# Designing a nanobody against a HEPN domain protein

The target is a HEPN domain-containing protein from the TACK group of archaea, and the binder is a nanobody of 116 residues. All structures and binding effects described here are computed predictions, not measurements.

Target sequence: MSGERVNVLKRRSEDFLKLAKELIDRKMLDIASFSVHQACQLRIKASLLRLTGSIPRTHGIRELMGLLANSLEEEGFKQLAEDVRDFVKRYRDTLIDVEYSYTESRYGLASLPQSTVNRMVGVAEELFKFLEGAEKYVLG

Starting design: QVQLQESGGGLVQAGGSLRLSCAASGNISSGILMGWYRQAPGKEREFVAGIYDEGTFYADSVKGRFTISRDNAKNTVYLQMNSLKPEDTAVYYCAAIDPSTYAIYWGQGTQVTVSS

The predicted pose of the binder on its target:
């Protein structure tokens, strides 16, 4: 049961990442950036569901990564938790842009240049690779 | 296939309000993203508002004046447009985007004209 829910979240996250690329090609950058946020959020929540059995209600990408790092550290994976925190530090500015693509902002979704949205897709791809590797290391 | 039908456009005085509707029909998945774009004469089509699941998002130019909402039972998305300005004059297009198939569907558009 929980394994199937994790797979659904992962598949949806992959769909949103592919959708973002399609939307960039069509110059629909505002919806593309929102799609990157959905991809990242769902992918991290899939990892959290697998490791903790529950899905947080939060929407911030850096907050979700912090929860993941804390869970990994609690389970004895201190180096991997530090790697998660280093990922956040390395890509901080782009992750902030991804977070602003969500609806929480009262000031709206600013029009983003295509180069910024391309960087957001690139960081999301690195995040997917990182999380896939982390899960394989932890769960075997 | 998804078909989109916009309605509610028309002529309105500056400061007035209009409510646009976009009814979606056909083979609609529950996870479809919907939104509004607009195109003024001589300008590129620009994003106005979008809705997916419980999340909404807006262009800066309309934030605080426009509200997007969805009636899931009717597969209809609404754009409540308040405090309208002549700069809001455009053809408004509904868009539906299926994240699972990447298909993008557009309506025919509805004209909104804001007079001074």
């Amino acid at each position: 049961m929980s394994g199937e829910r994790v797979n659904v979240l992962k598949r949806r996250s992959e769909d949103f990442l592919k959708l973002a690329k399609e939307l960039i090609d069509r110059k629909m950058l505002d919806i593309a950036s929102f799609s990157v946020h959905q991809a990242c959020q769902l992918r991290i929540k899939a990892s959290l569901l697998r490791l903790t059995g529950s899905i947080p209600r939060t929407h911030g990408i850096r907050e979700l990564m912090g929860l993941l790092a804390n869970s990994l550290e609690e389970e004895g994976f201190k180096q991997l938790a530090e790697d998660v925190r280093d990922f956040v530090k390395r890509y901080r500015d782009t992750l902030i842009d991804v977070e602003y693509s969500y609806t929480e902002s009262r000031y709206g979704l600013a029009s983003l240049p295509q180069s910024t949205v391309n960087r957001m897709v690139g960081v999301a791809e690195e995040l997917f690779k990182f999380l896939e590797g982390a899960e394989k290391y932890v769960l075997g | 296939q998804v078909q989109l039908q916009e309605s509610g456009g028309g002529l309105v005085q500056a400061g007035g309000s209009l409510r646009l509707s976009c009814a979606a029909s056909g083979n609609i998945s529950s996870g479809i993203l919907m939104g509004w774009y607009r195109q003024a004469p001589g300008k590129e089509r620009e994003f106005v508002a979008g809705i997916y699941d419980e999340g909404t998002f807006y262009a800066d130019s309309v934030k605080g004046r426009f509200t997007i909402s969805r009636d899931n039972a009717k597969n209809t998305v609404y754009l409540q447009m308040n405090s309208l300005k002549p700069e809001d004059t455009a053809v408004y297009y509904c868009a539906a985007i299926d994240p699972s198939t990447y298909a993008i569907y557009w309506g025919q558009g509805t004209q909104v004209t804001v007079s001074s």

Numbering runs sequentially along each chain, not by an antibody scheme. Both chains have a Y102 at the outset.

The starting design sits on a largely helical surface. The binder's L33, Y37, F47, Y52 and F57 gather around the target's I31 and F34. Its CDR3 loop covers a stretch from target D15 to M28, while framework residues D60 and K63 reach the target loop spanning S105 to A110. Each mutant is made from the current lead, the best design so far, and compared with it.

## 1. Would Y52Q disrupt binding to the target?

Yes, predicted binding is severely disrupted. In CDR2, Y52 rests against the target's F16, F34 and Q38, whereas the glutamine mutant cannot be placed with confidence. A flexible, polar side chain is probably a poor substitute for a flat ring beside two phenylalanines. The starting design remains the current lead.

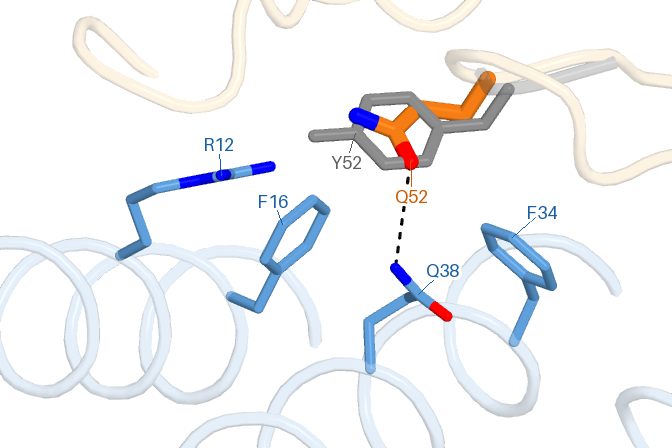
Y52Q beside target R12, F16, F34 and Q38, with the old side chain gray, the new one orange and target residues blue. Dashes in these pictures mark polar contacts in a single prediction; some don't hold up in repeat predictions, and the text doesn't count them.

## 2. Is T56Q tolerated without loss of affinity?

No, predicted affinity falls. T56 in CDR2 only grazes the target's T103. The longer glutamine also brushes target Y102, E104 and R106, but settles firmly on none of them. These faint contacts do not explain the loss, and T56 stays.

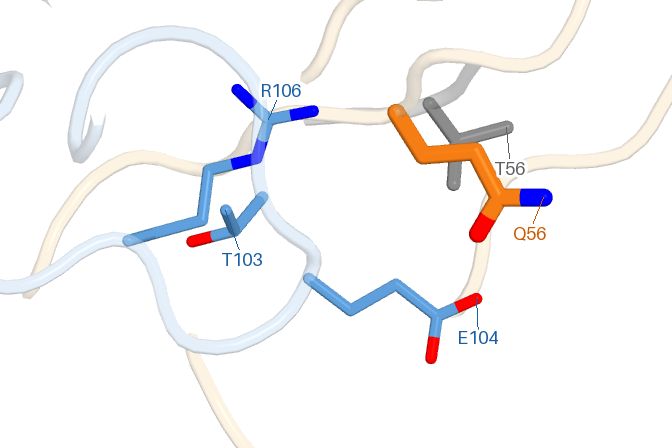
T56Q with target residues T103, E104 and R106.

## 3. True or false: would Y52L with S100Y cost the binder some binding?

True, the model predicts a heavy loss. Y52 gives up its ring beside target F16 and F34, while S100, which skims target D15 from CDR3, becomes much bulkier. No reliable pose emerges. Losing the ring is a plausible cause, but the two mutations cannot be judged separately here. Neither is kept.

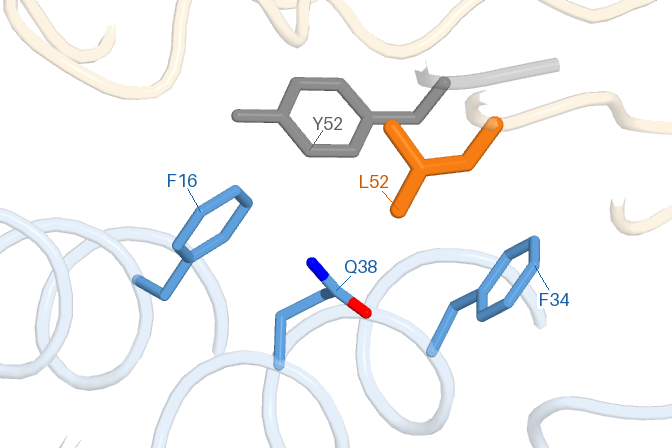
Y52L near target F16, F34 and Q38.

## 4. Does G31D strengthen binding?

No, predicted binding stays about the same. G31 in CDR1 has no lasting contact with the target, and aspartate adds a salt bridge to target R12. At the rim of an interface, water competes for both charges, which may be why the pairing brings no clear gain. The current lead keeps its glycine.

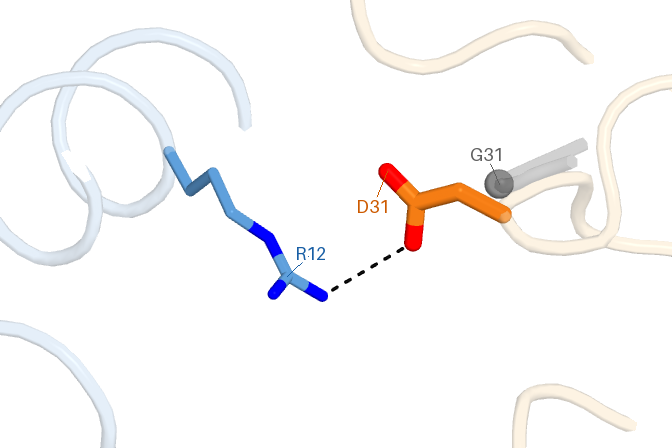
G31D and the target's R12.

## 5. Does binding rise after Y52M?

No, it is predicted to fall sharply. Tyrosine's contacts with target F16, F34 and Q38 give way to an uncertain pose. Methionine is hydrophobic and adaptable, so the result suggests that greasiness alone is not enough, and that tyrosine's broad, rigid shape matters. Y52 is retained.

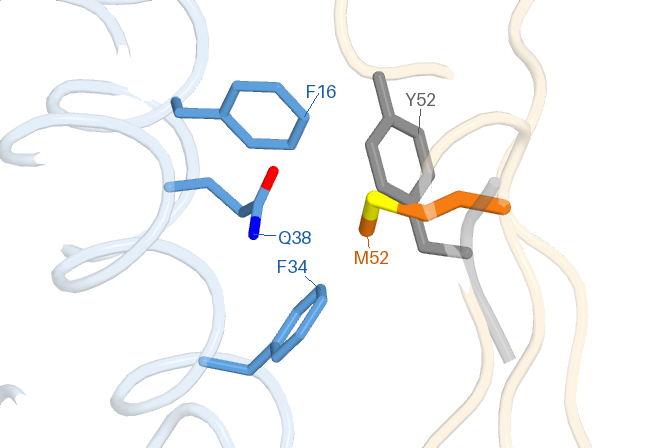
Y52M with target F16, F34 and Q38.

## 6. Should G55D be avoided?

No, it boosts predicted binding. G55 in CDR2 hardly reaches the target's T103, but aspartate lies against target F34 and Y102 and forms a hydrogen bond with that tyrosine. Elsewhere, binder I97 gains contact with target M28, and binder K63 loses its hydrogen bond to the backbone of target S105. The added packing and polar partner likely outweigh that loss. This mutant becomes the current lead.

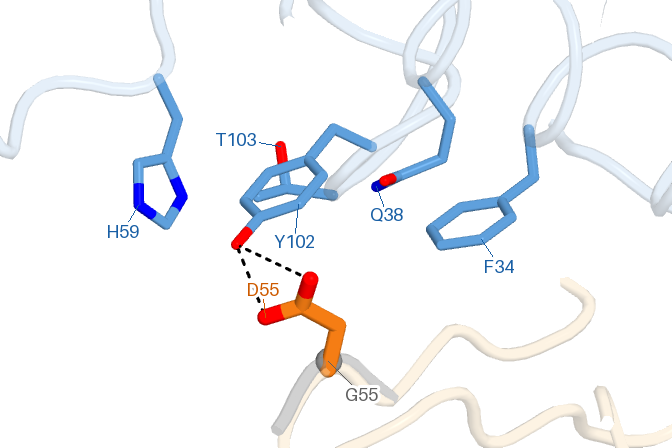
G55D among target F34, Q38, H59, Y102 and T103.

## 7. Would Y102N with I104E disrupt binding?

Yes, predicted binding drops steeply. In the current lead, the binder's Y102 hydrogen-bonds to target D15 and lies across K18 and L19, while binder I104 nestles against target L23, R26 and M28. The double mutant has no dependable pose. Both mutations strip nonpolar surface from CDR3, and one puts a charge beside leucine and methionine, so either or both could be responsible. Both are dropped.

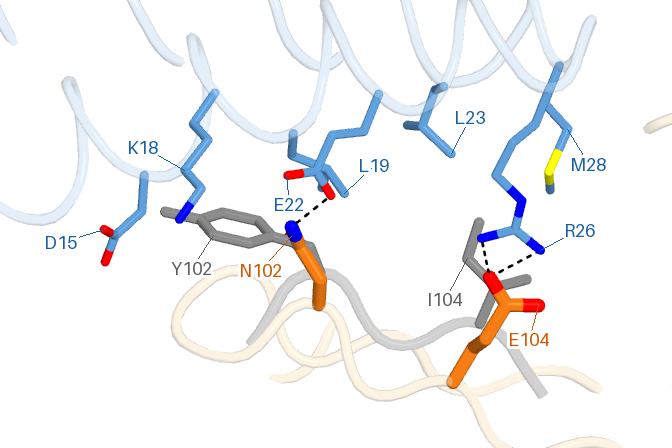
Y102N and I104E with target D15, K18, L19, E22, L23, R26 and M28.

## 8. Is Y52R tolerated without loss of affinity?

No, a large loss of affinity is expected. Arginine can stack on aromatic rings, yet when it replaces the tyrosine against target F16, F34 and Q38, the model finds no convincing pose. Like glutamine, leucine and methionine, it lacks an aromatic ring, which is the simplest explanation common to all four. The current lead is unchanged.

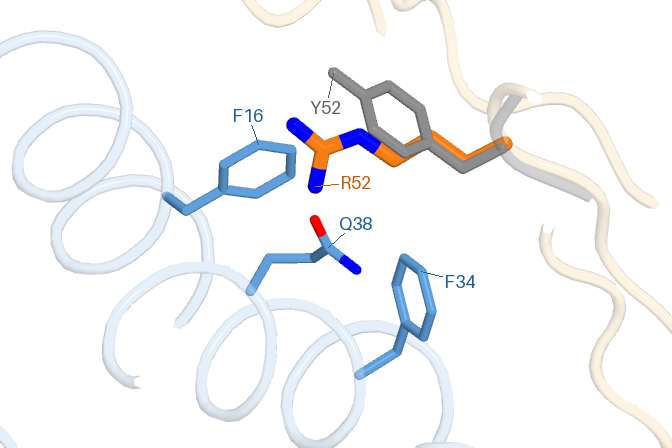
Y52R laid onto the earlier design's pose, beside target F16, F34 and Q38.

## 9. True or false: would P99Y cost the binder some binding?

True, much of the predicted binding is lost. P99 in CDR3 sits on target F16 and L19. Tyrosine keeps those contacts, reaches target D15 and R12, and hydrogen-bonds to R12. Binder Y58 also gains a backbone hydrogen bond with target L109. Such gains do not account for the outcome, though the large ring may crowd the site or distort the loop. The mutation is discarded.

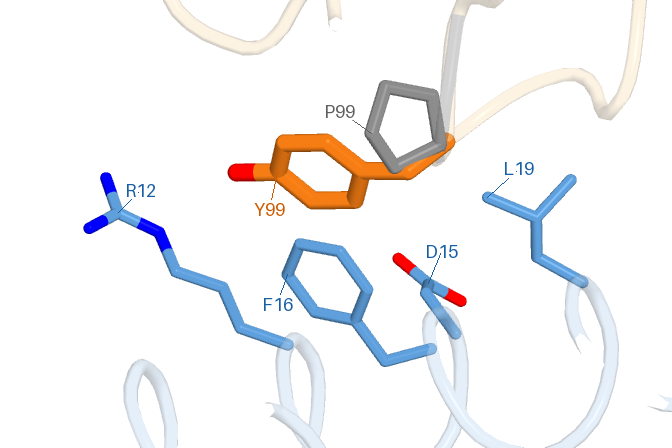
P99Y against target R12, D15, F16 and L19.

## 10. Does Y58F strengthen binding?

No, computed binding hardly moves. Y58 in CDR2 makes no consistent target contact in the current lead, and phenylalanine only brushes target L109. The tyrosine's hydroxyl group appears to contribute little. Y58 stays in place.

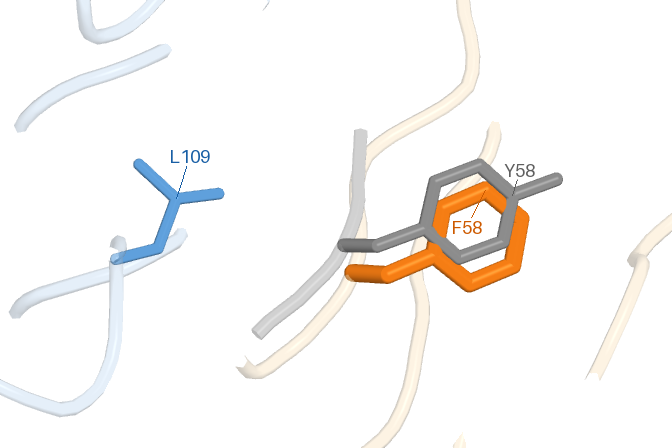
Y58F next to target L109.

## 11. Does binding rise after D55I?

No, it falls in the prediction. Isoleucine still lies against target F34 and Y102, but cannot make aspartate's hydrogen bond to the tyrosine. Binder Y58 gains a backbone hydrogen bond with target L109, and binder K63 a contact with target G108, without making up the difference. This suggests that the polar tip of D55 matters beyond simply filling space, and D55 is kept.

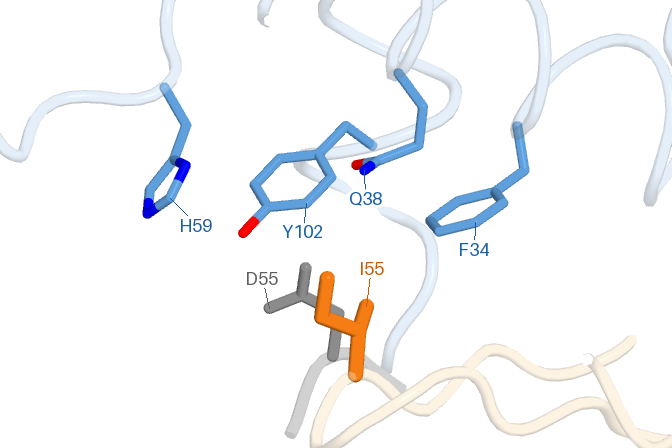
D55I among target F34, Q38, H59 and Y102.

## 12. Should Y102R be avoided?

No, predicted binding improves. The binder's Y102 hydrogen-bonds to target D15 and covers K18 and L19. Arginine keeps the contacts with K18 and L19, but gives up D15 and brings its positive charge close to that of K18. Binder I97 also loses contact with target M28. These changes do not explain the gain, although the nearby acidic D15 and E22 of the target may favor a positive side chain. The mutant, carrying G55D and Y102R, is now the current lead.

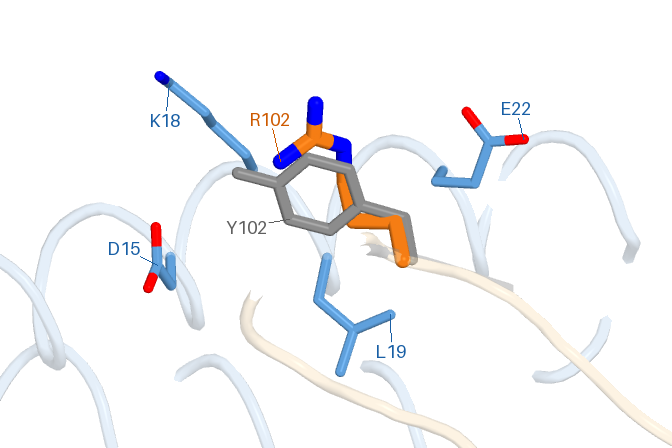
The binder's Y102R with target D15, K18, L19 and E22.

## 13. Would L33I with P99V disrupt binding?

No, the pair enhances predicted binding. In CDR1, isoleucine meets target I31 and F34 just as leucine does. In CDR3, valine keeps proline's contacts with target F16 and L19 and adds D15. Binder Y52, meanwhile, loses contact with target Q38. Compact, branched side chains may fit these hydrophobic patches more snugly, but neither mutation is tested alone, so neither can take the credit. Both join the current lead.

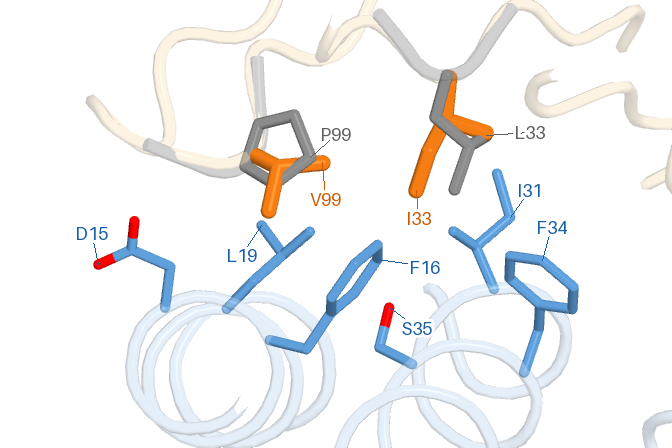
L33I and P99V with target D15, F16, L19, I31, F34 and S35.

## 14. Is D55F with R102W tolerated without loss of affinity?

No, modelled affinity drops a long way. Phenylalanine at 55 retains target F34 and Y102 and extends to Q38 and H59, but loses the hydrogen bond. Tryptophan at binder position 102 covers the same target residues as arginine does in the current lead (K18, L19 and E22), without the charge. The missing hydrogen bond echoes D55I, though either mutation could contribute. Neither is carried forward.

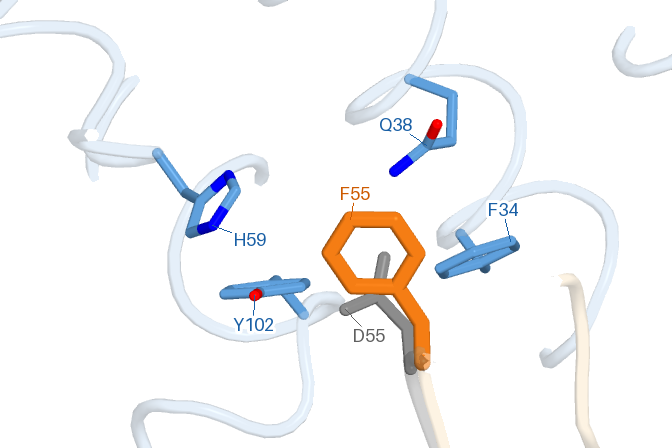
D55F beside target F34, Q38, H59 and Y102.

## 15. True or false: would Y58I cost the binder some binding?

False, predicted binding is retained at about the same level. In the current lead, Y58 now leans on target R106 and shares a backbone hydrogen bond with target L109. Isoleucine loses the R106 contact but preserves the bond, which needs no particular side chain. As with Y58F, the side chain seems to matter little. The current lead stands.

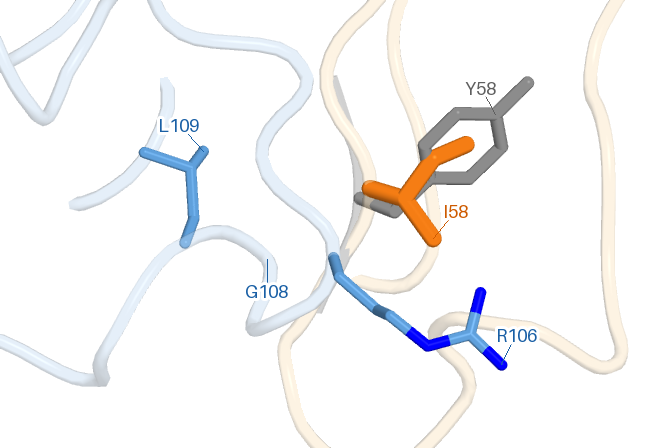
Y58I near target R106, G108 and L109.

## Which design is best overall?

The best design is mutant 13, which carries L33I, G55D, P99V and Y102R. It is predicted to bind far better than the starting design, and its interface is modelled with confidence.

Final design: QVQLQESGGGLVQAGGSLRLSCAASGNISSGIIMGWYRQAPGKEREFVAGIYDEDTFYADSVKGRFTISRDNAKNTVYLQMNSLKPEDTAVYYCAAIDVSTRAIYWGQGTQVTVSS

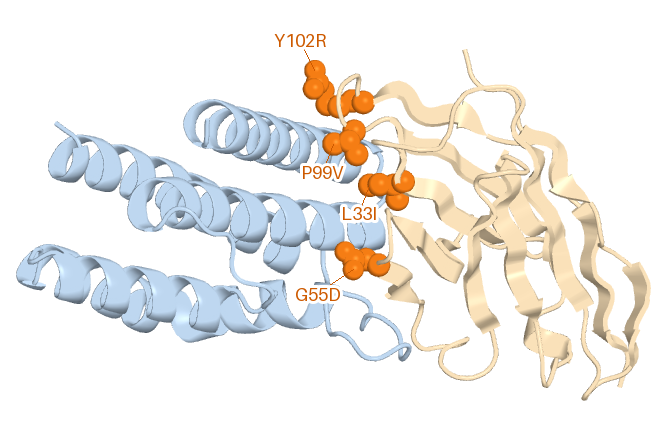
The whole final complex, with the target pale blue, the binder pale orange and side chains that differ from the start as orange spheres.

## What does this target want from a binder?

The predictions favor hydrophobic cover over the target's F16, L19, M28, I31 and F34. Binder I33, Y37, F47, F57, I97, I104 and W106 supply much of it, though most go untested. The clearest preference is for tyrosine at binder position 52, against target F16 and F34. Every replacement tried, none of them aromatic, leaves the pose in doubt.

Around that core, the predictions favor aspartate at binder position 55, hydrogen-bonded to the target's Y102, and arginine at binder position 102, along target K18, L19 and E22. They also favor isoleucine at 33 together with a compact valine at 99. Binder position 58 accepts several side chains, and a salt bridge from position 31 offers no clear benefit.

They argue against a bulky tyrosine at 99, glutamine at 56, a purely hydrophobic replacement for D55, and the polar pairing of asparagine at 102 with glutamate at 104. On this surface, extra contacts alone are a poor guide to predicted binding.